The starting design was an 80-residue helical minibinder that laid its first two helices against a helical surface of the large ribosomal subunit protein uL29 from Helicobacter pylori.

Target sequence: MKYTELKDKSIKELEELLHAKKAELFELRVKLKAMQLSNPNEIKKARRNIARINTAINAHYSSSVE

Starting binder sequence: SLERALRIYANFLAQVARAPSISRSNRRDIRRLLDNAKYSLRRLRKEERETGDGAELRRIRRLIRLSKRAIRDAERLLAR

Here is the predicted structure of the unmutated complex.
């Protein structure tokens, strides 16, 4: 996902997306251990997406006055 | 969705609970799951206080119960 897609989301939407992506990463790790993951780059992509979501959340708190 | 996420966590914890011992790799995964579920619970508690709509409140409370269960199960396994 692109960071620009995250900039316009509310903090609530970003938190929901973060929950979903963390669960996706968890599932990918379990699949990798069970040798059921055909493309290990999916884990790298999921970690990158989580990092981008966290950056967007932190940016909201940094710019938030209240 | 968060409900799907919590179902994934519950299935993993049930699988690990059937084993007589818990591998180091599975202990790491339980700790990751625990951190995720605690974060979810904290955010759900905030939403519970802020939500006025009855249907949404019922959904939030269901997710809180599922999150609490995942936390309890994860902590029990880590204590073994």
């Amino acid at each position: 996902m692109k960071y620009t897609e995250l900039k316009d989301k509310s903090i609530k939407e970003l938190e929901e997306l973060l929950h979903a992506k963390k669960a996706e990463l968890f599932e990918l790790r379990v699949k990798l251990k069970a040798m059921q993951l055909s493309n290990p780059n999916e884990i790298k992509k999921a970690r990158r997406n989580i990092a981008r979501i966290n950056t967007a959340i932190n940016a909201h708190y940094s710019s938030s006055v209240e | 969705s968060l409900e799907r996420a919590l179902r994934i966590y519950a299935n993993f914890l049930a699988q690990v609970a059937r084993a007589p011992s818990i591998s180091r790799s599975n202990r790491r995964d339980i700790r990751r799951l625990l951190d995720n579920a605690k974060y979810s619970l904290r955010r759900l508690r905030k939403e519970e206080r802020e939500t006025g709509d009855g249907a949404e409140l019922r959904r939030i409370r269901r997710l809180i119960r599922l999150s609490k269960r995942a936390i309890r199960d994860a902590e029990r396994l880590l204590a073994r």

Binder residues I8, Y9, F12, D29 and L33 surrounded target F26, while binder R4 and D29 formed salt bridges with target E27 and K33, respectively. Farther along helix 2, binder Y39 and S40 met target H19, and binder R43 paired with target E15. All structures and binding changes described here are computational predictions, and none was observed experimentally.

The first candidate changed L to F at position 33 and S to Q at position 40, and its predicted recognition of the target was poorer than that of the starting design. On binder helix 2, L33 had rested against target F26 and S40 had hydrogen-bonded to target H19. Both replacements were larger and may have crowded the interface, but the candidate could not be placed reliably on the target. The starting sequence remained the working design.

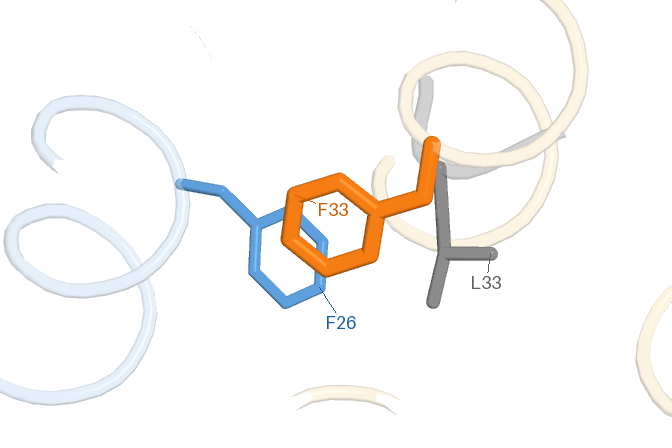
L to F at position 33 beside target F26, overlaid on the earlier pose, with the old side chain gray, the new one orange and the target blue. Each close-up shows one of several predicted models, with close polar atoms joined by dashes; only those that persist from model to model count as bonds in the text.

Where Y to F at position 9 and Y to W at position 39 were made, predicted affinity slipped. Binder Y9, on helix 1, had touched target A23 and F26, while binder Y39 had lain against target E15, L18 and H19 and hydrogen-bonded to E15. Each edit kept an aromatic ring but removed a hydroxyl. With no dependable structure, neither could be singled out.

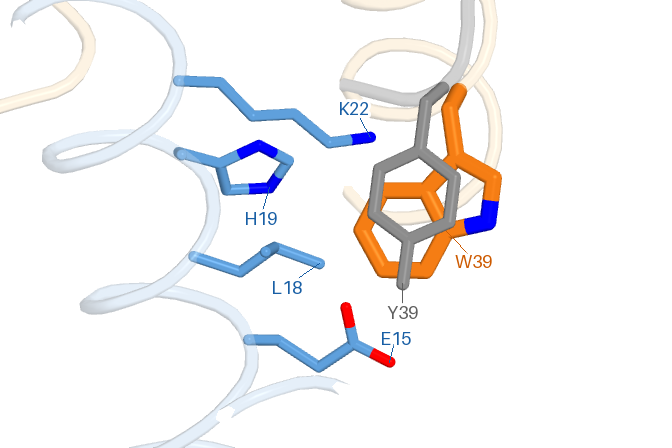
Y to W at position 39, overlaid on the earlier pose, with target E15, L18, H19 and K22.

The complex formed by the candidate bearing Y to F at position 9 and Y to K at position 39 was predicted to be far looser than with the working design. Its geometry was uncertain. Lysine could in principle pair with target E15, but its flexible chain probably substituted poorly for a ring lying against target L18 and H19.

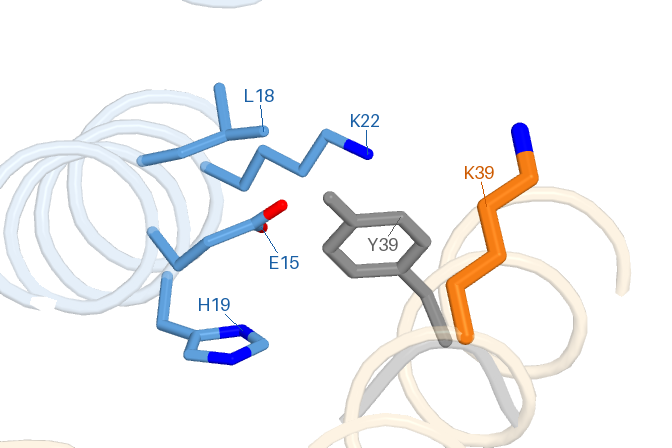
Y to K at position 39, superposed on the earlier pose, near target E15, L18, H19 and K22.

In the candidate with Y to F at position 9 and S to H at position 21, modelled recognition was poorer than in the working design. Binder S21 sat in a loop without lasting target contact, and phenylalanine retained the ring that had met target A23 and F26. No clear binding arrangement emerged, and the earlier contacts did not explain the loss.

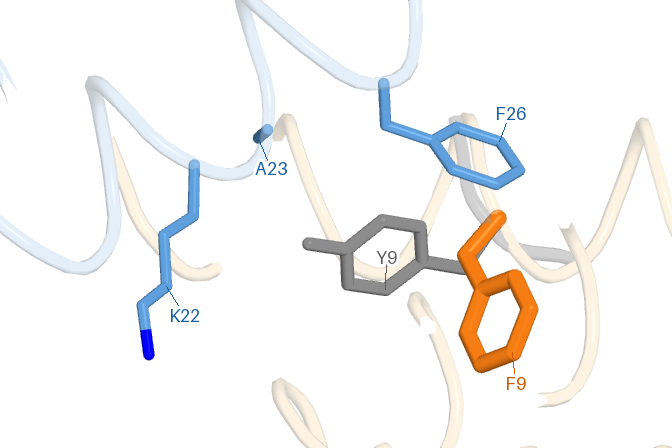
Y to F at position 9, overlaid on the earlier pose, with target K22, A23 and F26.

With I to V at position 8, R to G at position 18 and L to Q at position 33, computed affinity climbed. The smaller binder V8 still touched target F26 and E27, binder Q33 still lay against target F26, and position 18 in helix 1 had no persistent target contact before or after. The binder shifted, however. Its N36 left target K22 and gained hydrogen bonds to H19, including the backbone, while its Y39 and S40 lost their hydrogen bonds and its R4 approached the like-charged target K31. The new seating may have been more favorable overall, although no single edit could be credited. All three entered the working design.

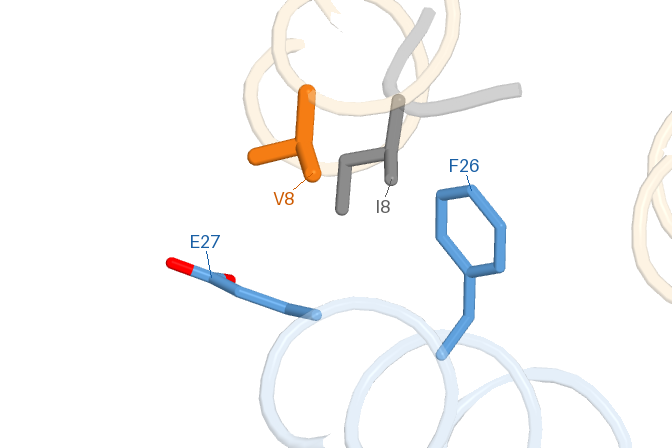
I to V at position 8, with target F26 and E27.

The candidate bearing Y to F at position 9 and R to F at position 43 was expected to form a much looser complex. In the updated working design, binder Y9 touched target F26, and binder R43 formed a salt bridge with target E16 despite lying near target K12. The candidate's placement was unresolved, but phenylalanine could not preserve that charge pair and plausibly suited this polar patch poorly.

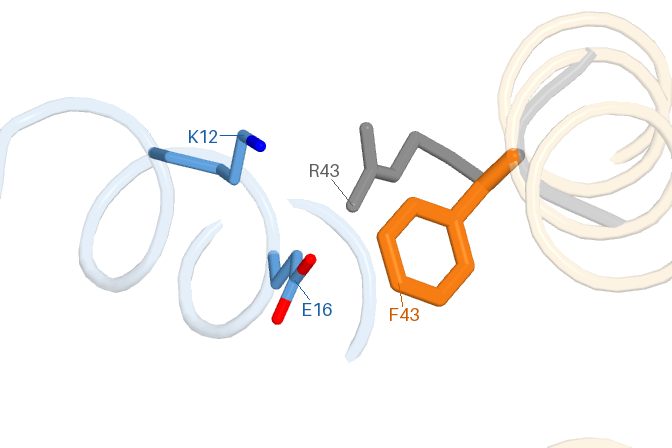
R to F at position 43, superposed on the earlier pose, with target K12 and E16.

In the candidate with Y to W at position 39 and R to E at position 59, predicted recognition improved over the working design. Binder Y39 had by then touched only target H19, whereas W39 spread across E15, E16 and H19 and hydrogen-bonded to H19. Position 59, on helix 3, made no regular target contact in either form. The broad indole ring was the more direct explanation, although the charge reversal may have contributed. Tryptophan had earlier appeared in a candidate with weaker predicted binding, so any benefit probably depended on the shifted pose or the accompanying edits. Both edits were kept.

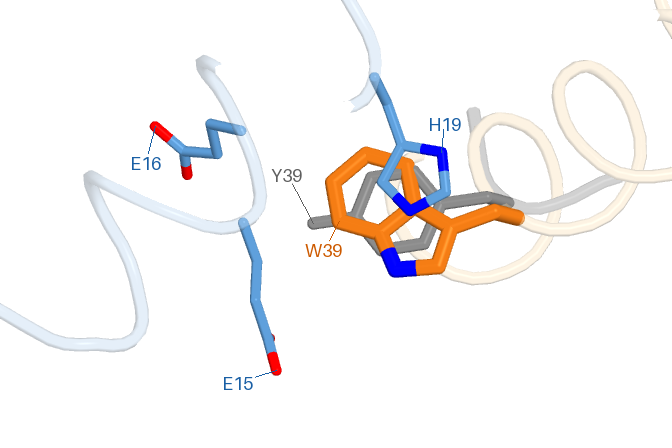
Y to W at position 39, with target E15, E16 and H19.

Where Y to F at position 9 and A to V at position 19 were made, modelled affinity rose. Binder F9 met target F26 as tyrosine had, and loop position 19 remained without a stable target contact. Elsewhere, binder F12 reached target K33, binder S25 hydrogen-bonded to target R29, and binder D29 settled against that arginine, which was no longer close to binder R32. These adjustments may account for the gain. Because every earlier candidate carrying F9 had fared worse, it could not be called beneficial by itself. Both edits passed into the working design.

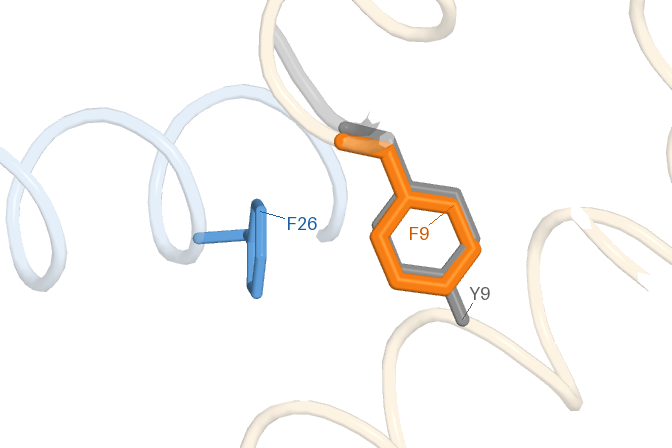
Y to F at position 9, beside target F26.

The complex with the binder bearing S to D at position 25 and Q to D at position 33 was computed to be far looser. Binder S25 had hydrogen-bonded to target R29, and binder Q33 had leaned on target F26. Aspartate might have suited the arginine, but a short, charged side chain against the phenyl ring was probably costly where leucine and glutamine had both fitted. No trustworthy structure was available to check this.

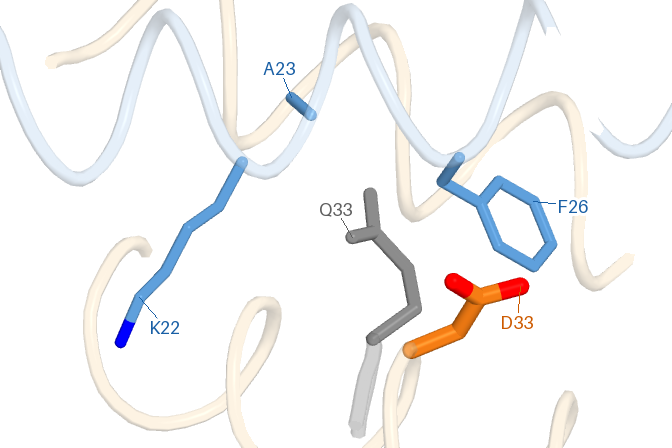
Q to D at position 33, overlaid on the earlier pose, with target K22, A23 and F26.

In the candidate with F to Y at position 9 and F to D at position 12, predicted recognition was much poorer, and no definite pose was found. Position 9 merely regained a tyrosine that earlier working designs had accommodated. Suspicion therefore fell mainly on position 12, where a carboxylate replaced the ring that had covered target F26, V30 and K33, although that edit was not tested alone.

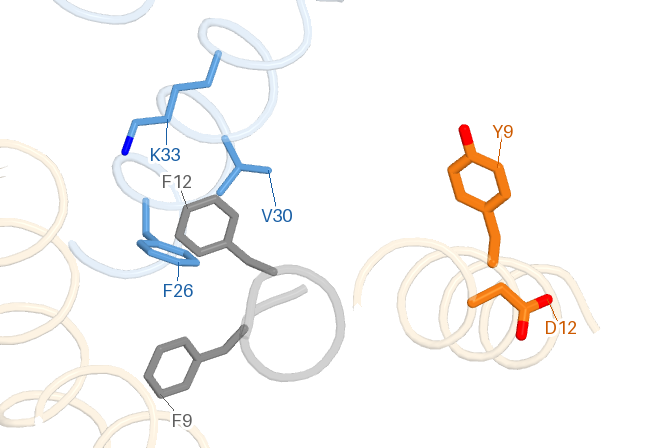
F to Y at position 9 and F to D at position 12, overlaid on the earlier pose, with target F26, V30 and K33.

With N to W at position 36 and R to E at position 43, expected affinity fell sharply. Binder N36 had fitted against target H19 and K22 and hydrogen-bonded to H19, while binder R43 had paired with target E16. The new contacts could not be assigned, but tryptophan may have been too bulky for the site, and glutamate would be expected to repel E16.

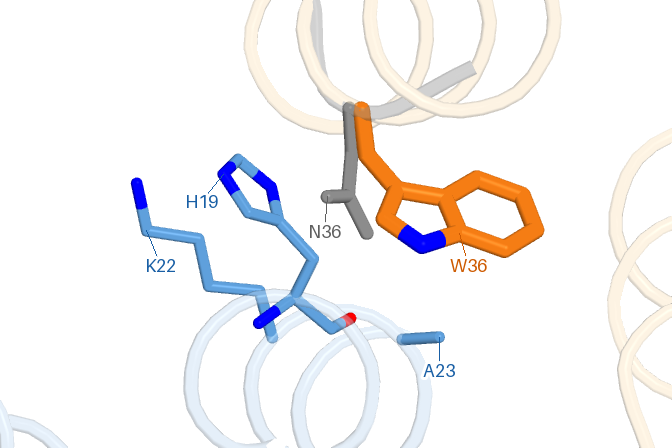
N to W at position 36, superposed on the earlier pose, with target H19, K22 and A23.

The candidate bearing D to E at position 29 and W to Q at position 39 gave a far looser predicted complex, of uncertain geometry. Binder D29 had touched target F26 and formed salt bridges with both R29 and K33 of the target. Glutamate kept the charge, but its extra methylene may have misaligned those pairs, while glutamine gave up the ring that had spanned target E15, E16 and H19.

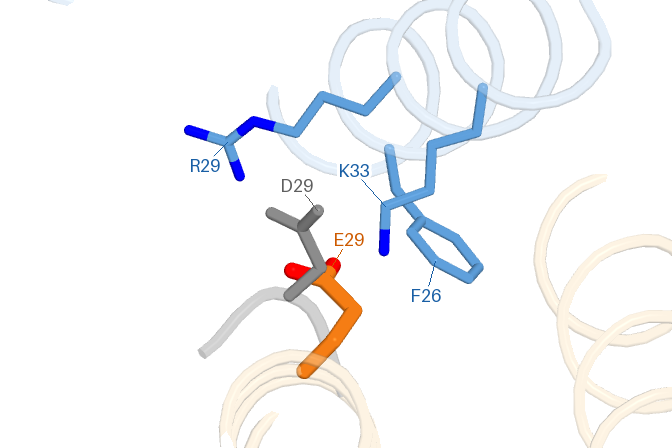
D to E at position 29, with target F26, R29 and K33.

In the candidate with V to H at position 8, F to M at position 12 and N to Y at position 26, computed recognition was far poorer. Binder V8 and F12 had both adjoined target F26, and binder N26 had hydrogen-bonded to target K33. Added polarity at position 8, loss of the ring at 12 or extra bulk at 26 could each have mattered, and no reliable pose distinguished them.

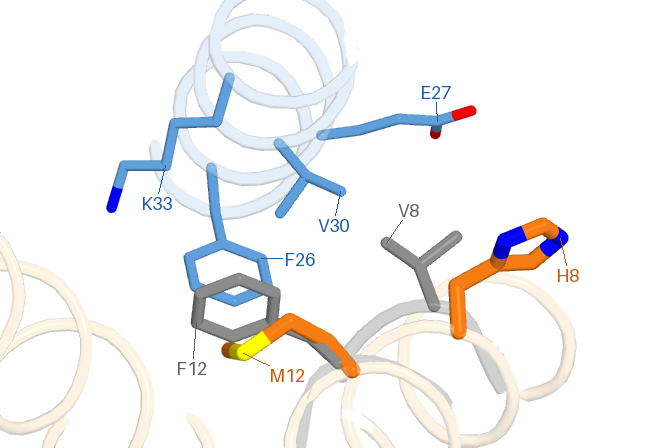
F to M at position 12 and V to H at position 8, overlaid on the earlier pose, with target F26, E27, V30 and K33.

Where F to V at position 12 and D to Y at position 29 were made, predicted affinity dropped steeply, and the binder's position was poorly defined. Valine was hydrophobic but probably too short to cover target F26, V30 and K33 as phenylalanine had. Tyrosine, meanwhile, removed the negative charge that had engaged target R29 and K33.

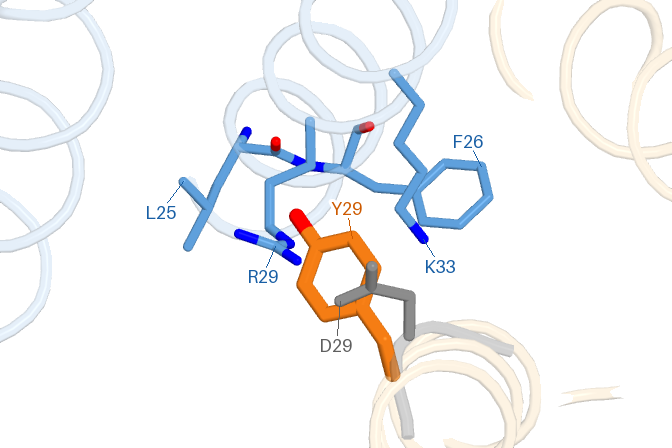
D to Y at position 29, superposed on the earlier pose, with target L25, F26, R29 and K33.

The complex formed by the candidate bearing N to Q at position 36 and W to L at position 39 was modelled as much looser. Binder Q36 still touched target H19 and K22 but lacked the hydrogen bonds to H19, and binder L39 made no sustained target contact. Farther away, binder F12 lost touch with target K33, and target R29 lost its hydrogen bond to binder S25 and its packing with binder D29. A poorer fit around H19 thus appeared to affect the other end of the interface too.

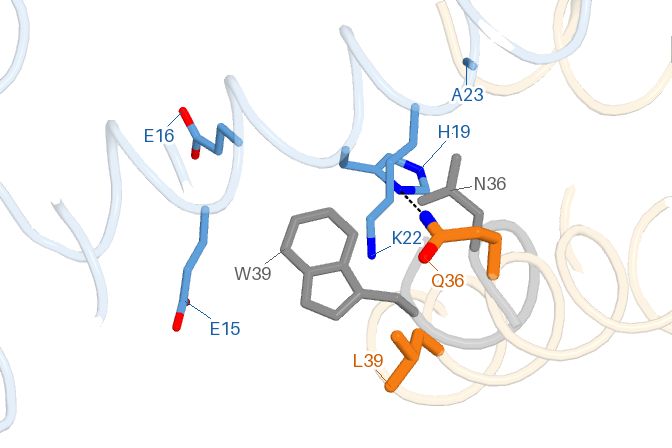
N to Q at position 36 and W to L at position 39, with target E15, E16, H19, K22 and A23.

In the candidate with N to Q at position 36 and W to Q at position 39, predicted recognition was far below that of the working design. No pose could be established. Glutamine can form hydrogen bonds, but the pair apparently could not reproduce the fit of a short amide and a flat indole against target H19.

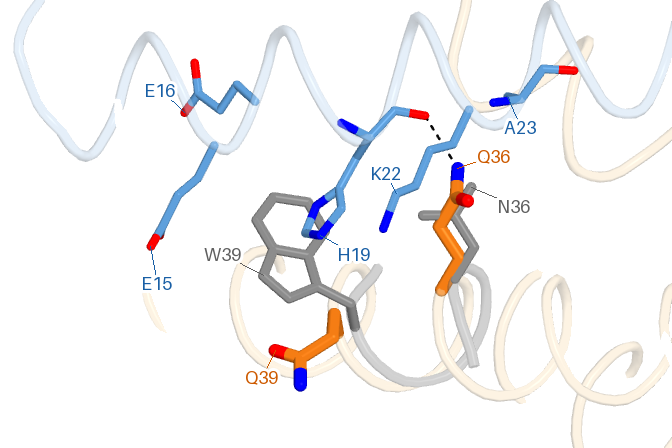
N to Q at position 36 and W to Q at position 39, with target E15, E16, H19, K22 and A23.

The best design overall was therefore the last working design, whose predicted binding was far stronger than at the start and whose interface was modelled with confidence. It carried I to V at position 8, Y to F at position 9, R to G at position 18, A to V at position 19, L to Q at position 33, Y to W at position 39 and R to E at position 59.

Final binder sequence: SLERALRVFANFLAQVAGVPSISRSNRRDIRRQLDNAKWSLRRLRKEERETGDGAELREIRRLIRLSKRAIRDAERLLAR

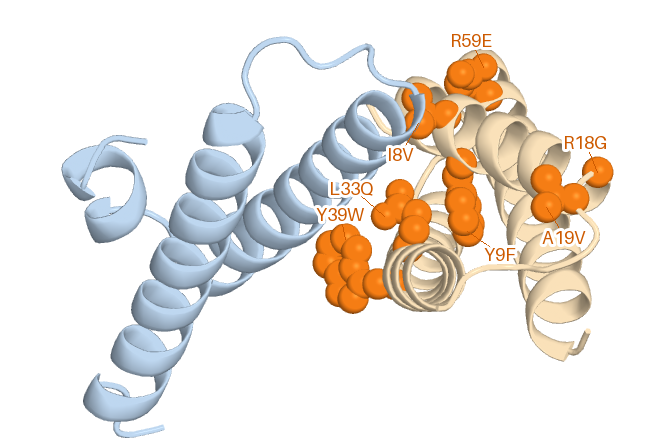
The whole final complex, with the target pale blue, the binder pale orange and side chains that differ from the start as orange spheres.

Taken together, the predictions favored a binder that held both F26 and H19 of the target, although edits always came in groups and individual preferences remained inferences. Around target F26, they favored a compact hydrophobic residue at binder position 8, aromatic rings at 9 and 12, and an uncharged side chain at 33. Around target H19, they favored the short amide of asparagine at binder position 36 and, in the shifted pose, tryptophan at 39. Complementary polar groups completed the interface: binder D29 between target R29 and K33, supported by hydrogen bonds from binder S25 and N26, and binder R4 and R43 opposite target E27 and E16, respectively. The predictions disfavored combinations that placed aspartate at binder position 12 or 33, removed the ring at 12 or 39, enlarged the side chain at 29 or 36, or gave up the positive charge at 43.